An arginine sits midway along one helix of the DUF6455 domain-containing protein from Stappiaceae, a positive charge beside a surface rich in leucine, methionine and alanine. A 94-residue helical minibinder covers this site, and each variant below is compared with the best design up to that point, the current lead. All structures and binding effects here are computed, and none is measured.

Target sequence: MSWMDRLNERAELMGRMMSAIGAVNKPNAGFSGANDLRVAATRCLSCGHTKQCREWLDAHPEGAAHAPAICPNANLFKEWTRYG

Starting binder: NLLLQKRRKLAKLILFVLLFYMPPKDFDRFWNKHAKKGSIKDFFRMQEIIAGHPKAQEKAEALMKKIMKSSSSREKAELALQIGKIMSKVLDNN

Predicted structure:
């Protein structure tokens, strides 16, 4: 798998995960938002669980309240979501 | 539907490349300029705008291929800055 394919996969999976769990609601995304996105993307690029991540996302087409425990961003994304 | 999904995927890739390869201060400036709602939702809003500009996406894709072939961190950063200028024009016009 080429590096471009790896980057494309991780960008897709991160976007799908954020959307599935509603990790889009952190206010004041200015300086801290850019850094948070950088941290999240770096963790996804280093993640060794992309098969498990994709399988989880495919199994949750309607979304979920939390990211799976194998997601390196699970705790960070908790801060970006709201629980109703 | 399928064509729009492909453009959305490419838009995510473009934003990832900017996030990863732009010097951090330059990415912070780019983000602060274009994150008009001041939330992480701006990530998805920018994706939709970029997905609506296939010519700009094609230019960005060509530059990303050059990033992939480069062995120089300096050159990769310069190419990412060029992509950032293209995306800023797209985002400023929308």

## Y21R and D28Y

Binder Y21, in the first helix, rests against target W3, while D28, in the second, forms a salt bridge with target R38. Combining Y21R and D28Y is likely a setback.

R21 still touches W3, but Y28 lies against target F31 and the salt bridge is gone. The missing charge pair may outweigh new backbone hydrogen bonds elsewhere, though either substitution could be responsible.

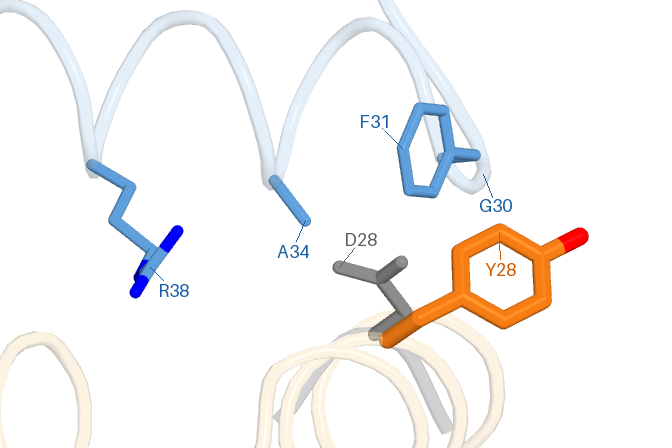
D28Y near target G30, F31, A34 and R38, with the old side chain gray, the new one orange and target residues blue. Each close-up shows one of several predicted models, with close polar atoms joined by dashes; the description keeps to bonds found in a majority of the models.

## D28W

This time only the binder's aspartate partner for target R38 changes. According to the structural model, D28W decreases binding to the target. The tryptophan cannot be placed reliably, but it has no negative charge to offer R38, which may explain the loss.

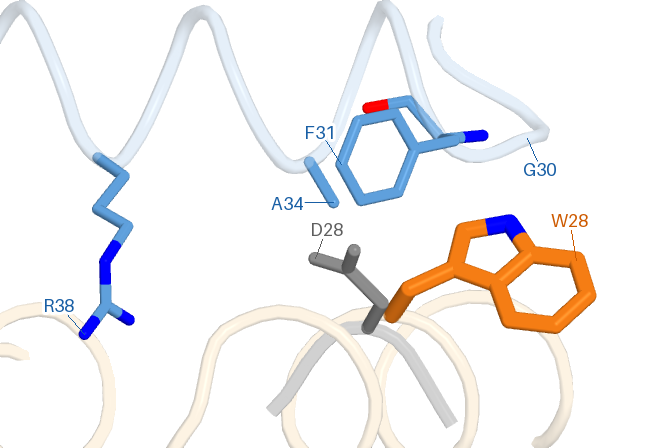
D28W with target G30, F31, A34 and R38.

## M68K

In the binder's fourth helix, M68 touches target W3 and M4. The M68K variant is predicted to bind better, and it becomes the current lead.

The lysine keeps only the M4 contact, and binder I40 gains a backbone hydrogen bond with target K26. A polar residue may suit this spot near the target's N-terminus, but the local contacts offer no clear explanation.

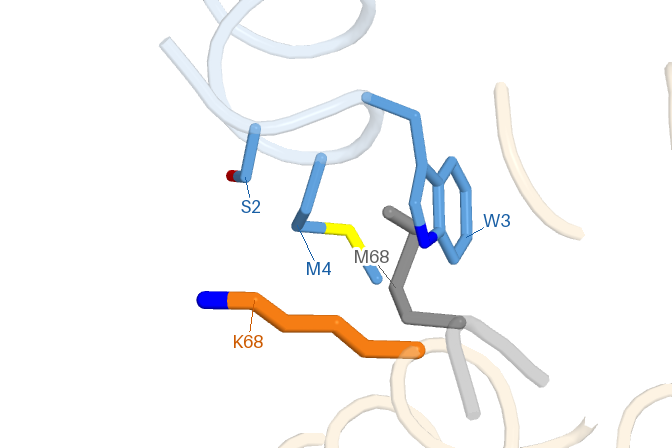
M68K beside target S2, W3 and M4.

## F44L and K68I

Binder F44, in the third helix, covers target G15, M18 and V24, while K68 touches target M4. Pairing F44L with K68I is likely a large setback.

I68 still meets M4, but L44 reaches only V24, and nearby backbone hydrogen bonds rearrange. Losing the broad aromatic ring is a plausible cause, although its effect cannot be separated from that of K68I.

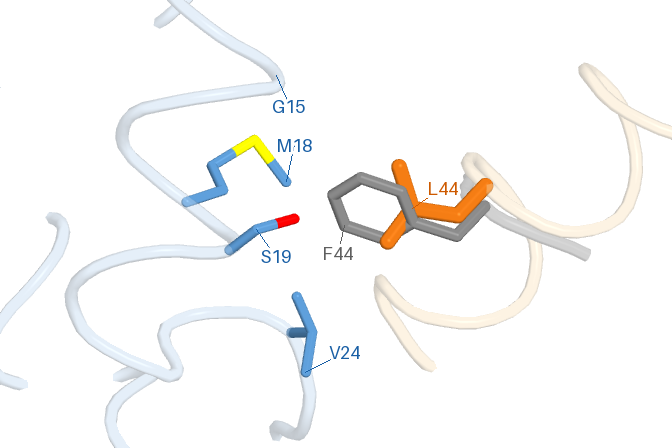
F44L with target G15, M18, S19 and V24.

## L19W and F27M

Binder L19 lies against target R38, and binder F27 against target A34. According to the structural model, L19W with F27M sharply decreases binding. No dependable arrangement emerges for either new side chain. Tryptophan may be too bulky beside R38, or methionine may be a poor stand-in for the ring on A34.

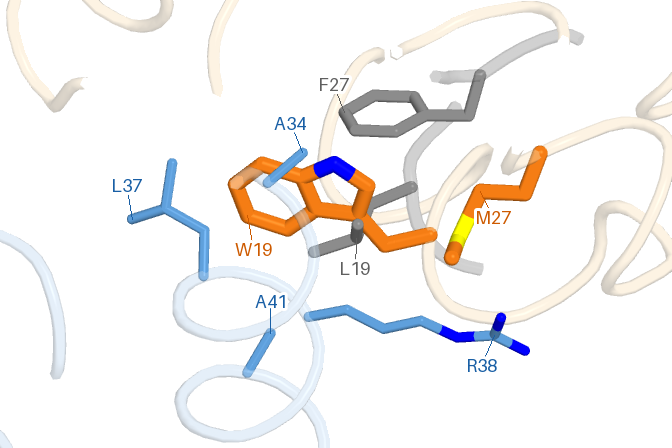
L19W and F27M with target A34, L37, R38 and A41.

## D28P

In the current lead, D28 touches target F31 as well as pairing with R38. The D28P variant is expected to bind worse.

Proline contacts target F31 and A34 but cannot form the salt bridge. It may also strain the helix, though the missing charge is what it shares with tyrosine and tryptophan here.

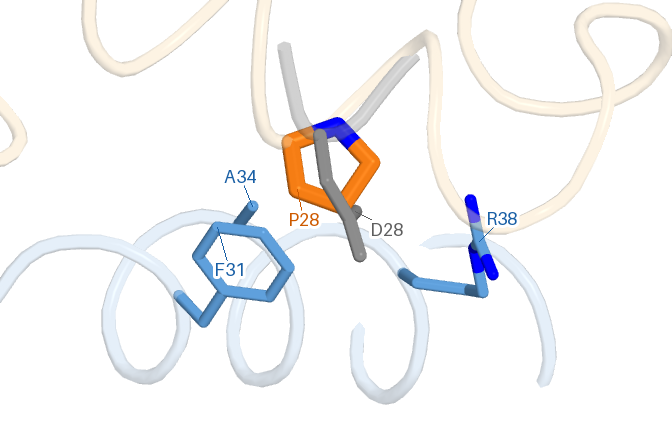
D28P with target F31, A34 and R38.

## L19T

The binder leucine that leans on target R38 now becomes a smaller, polar threonine. L19T is likely a major setback.

T19 touches target L37 and R38, yet along the same binder helix K9, K12 and F20 lose contacts with target E12, A11 and A41, respectively. Threonine is less hydrophobic and less suited to helices than leucine, so it may unsettle how this helix sits.

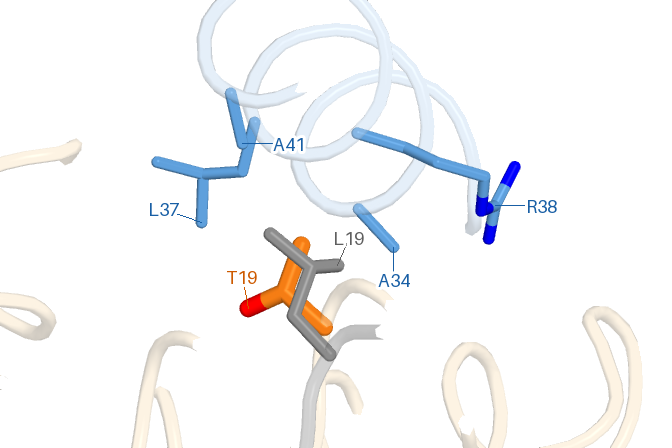
L19T with target A34, L37, R38 and A41.

## K12Q

Binder K12 rests on target A11. According to the structural model, K12Q leaves binding essentially unaffected, so the current lead keeps its lysine. Glutamine makes the same contact, suggesting that the positive charge contributes little.

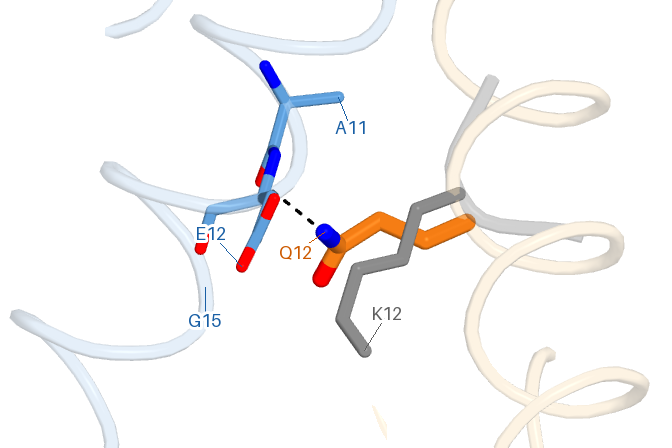
K12Q with target A11, E12 and G15.

## K41N and K68E

Binder K41 touches target V24 and shares a backbone hydrogen bond with it, while K68 contacts target M4. The variant with K41N and K68E is predicted to bind better, and both substitutions carry forward.

E68 stays on M4 and adds a hydrogen bond to target S2. N41 still touches V24 but loses the backbone bond. Nearby, binder G38 releases target N28 and A29, while binder I40 meets target A23 and hydrogen bonds to N28 through its backbone. Either region could supply the gain.

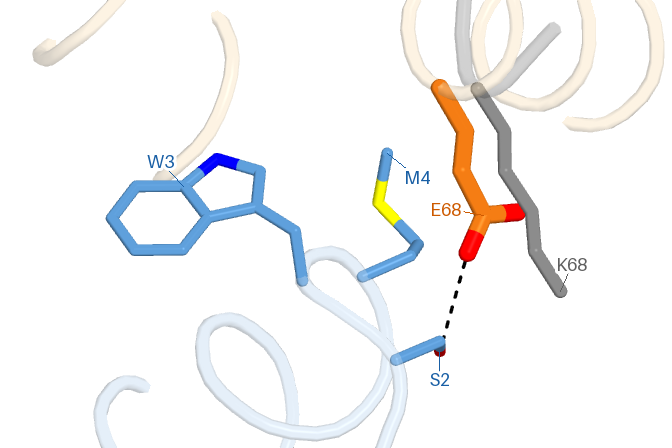
K68E beside target S2, W3 and M4.

## F16K

Binder F16 nestles among target R10, A11, M14 and A41. F16K is likely a severe setback. The lysine's placement is uncertain, but replacing a ring with a positive charge in a mostly nonpolar hollow, next to an arginine, would be expected to cost dearly.

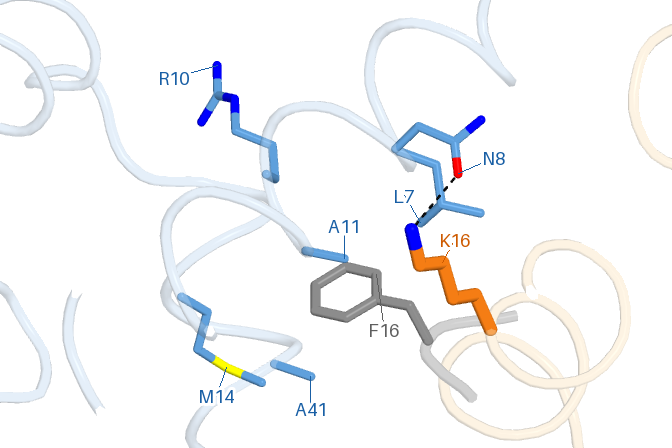
F16K with target L7, N8, R10, A11, M14 and A41.

## K9L and K12E

Binder K9 now only grazes target N8 and E12, and K12 sits on target A11. According to the structural model, K9L with K12E decreases binding.

The leucine contacts target E12, while the new glutamate keeps A11 and hydrogen bonds to the backbone of target G15. Binder F16 and F44 lose touch with target R10 and S19, respectively. Removing two positive charges and adding a negative one near target E12 may be unfavorable.

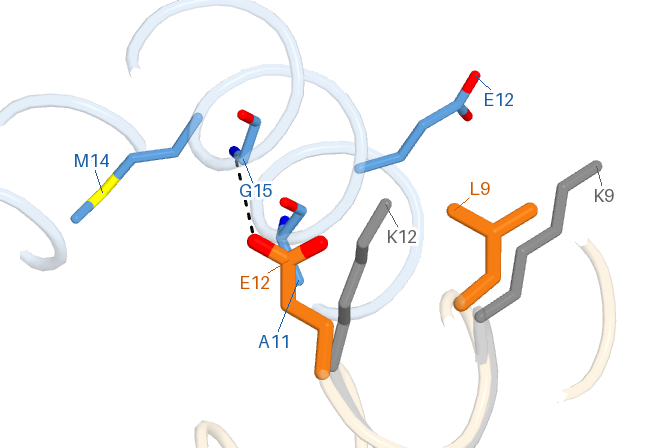
K12E and K9L with target A11, E12, M14 and G15.

## F20L

Binder F20, in the first helix, touches target W3 and L45. The F20L variant is expected to bind better, making it the current lead.

Leucine keeps L45 and trades W3 for target L7 and A41. Binder P24, F43 and I67 gain contacts with target R38, M14 and W3, respectively, although E68 leaves target S2 and M4. The smaller side chain may let the helices settle more snugly.

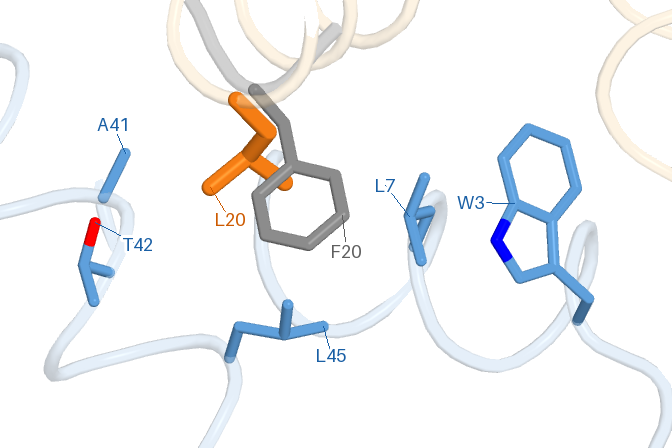
F20L with target W3, L7, A41, T42 and L45.

## N41K

Binder N41, which touches target V24, returns to lysine. N41K is likely a setback.

The backbone bond with V24 comes back, but binder I40 loses target A23 and its hydrogen bond to N28, and binder W31 loses target F31. These contacts first appear alongside K41N, which suggests that asparagine helps by positioning its neighbors.

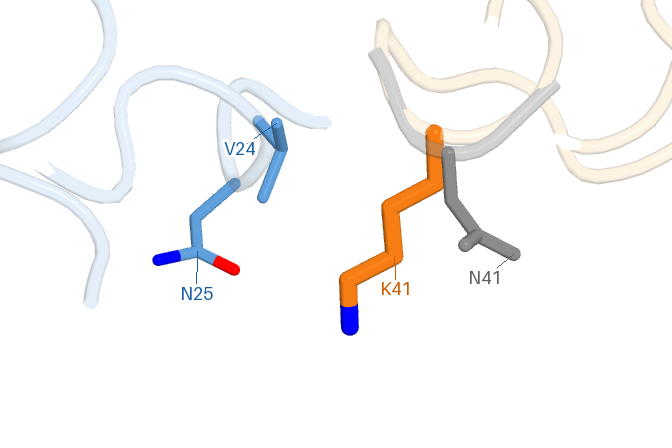
N41K beside target V24 and N25.

## K12Q in a new background

In the current lead, K12 only brushes target A11. According to the structural model, K12Q again leaves binding about the same, and it is not kept. Glutamine skims target A11, E12 and G15, as might be expected of a peripheral position.

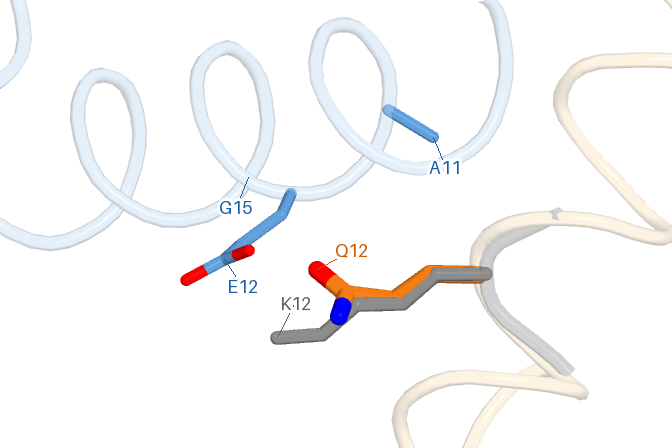
K12Q near target A11, E12 and G15.

## F43Y

Binder F43, in the third helix, lies against target M14, M18 and L37. The F43Y variant is predicted to bind about equally well, so phenylalanine stays. Tyrosine touches the same residues, suggesting that the ring does the work and the hydroxyl is merely tolerated.

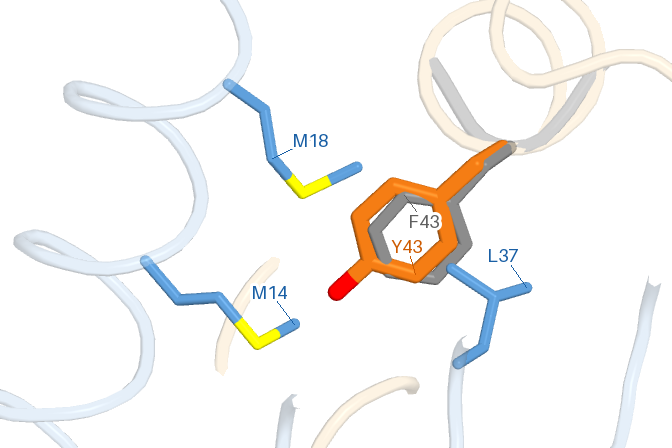
F43Y with target M14, M18 and L37.

## F27N and D28R

Binder F27 covers target A34, and D28 pairs with target R38. Combining F27N and D28R is likely a large setback.

N27 scarcely reaches A34 or R38, and R28 rests on A34 with no salt bridge. Target R38 instead hydrogen bonds to the binder's backbone at L19, L20 and M22. Both the lost ring and the reversed charge may contribute.

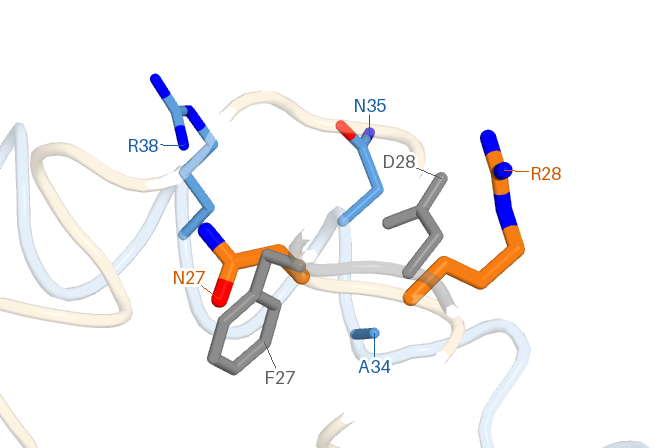
F27N and D28R with target A34, N35 and R38.

## What this target favors

The best design overall is the F20L variant, which differs from the start by F20L, K41N and M68E. It is predicted to bind far better than the starting binder, with a confidently modelled interface.

Final binder: NLLLQKRRKLAKLILFVLLLYMPPKDFDRFWNKHAKKGSINDFFRMQEIIAGHPKAQEKAEALMKKIEKSSSSREKAELALQIGKIMSKVLDNN

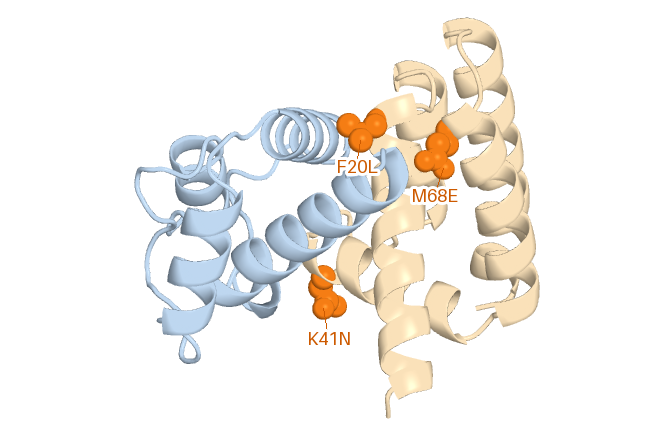
The final complex, with the target pale blue, the binder pale orange and side chains that differ from the start as orange spheres.

The predictions favor a hydrophobic face on the binder's first helix, where L13, F16, L19 and L20 cover target residues including L7, M14, L37 and A41. Size matters along this face: position 16 does well with a ring, while 19 and 20 do best with leucine among the residues tried. Binder F27, W31, I40, F43 and F44 extend the nonpolar surface over target A34, M18 and V24, with tyrosine also acceptable at 43.

Around that core, the predictions favor aspartate at binder position 28 to pair with target R38, asparagine at 41 and, more tentatively, a charged residue at 68. Position 12 takes lysine or glutamine. The predictions argue against a lysine at 16, a small polar residue at 19 and giving up the salt bridge at 28. Removing the rings at 27 or 44, or making the region around 9 and 12 more negative, also looks risky, though that evidence comes only from paired substitutions.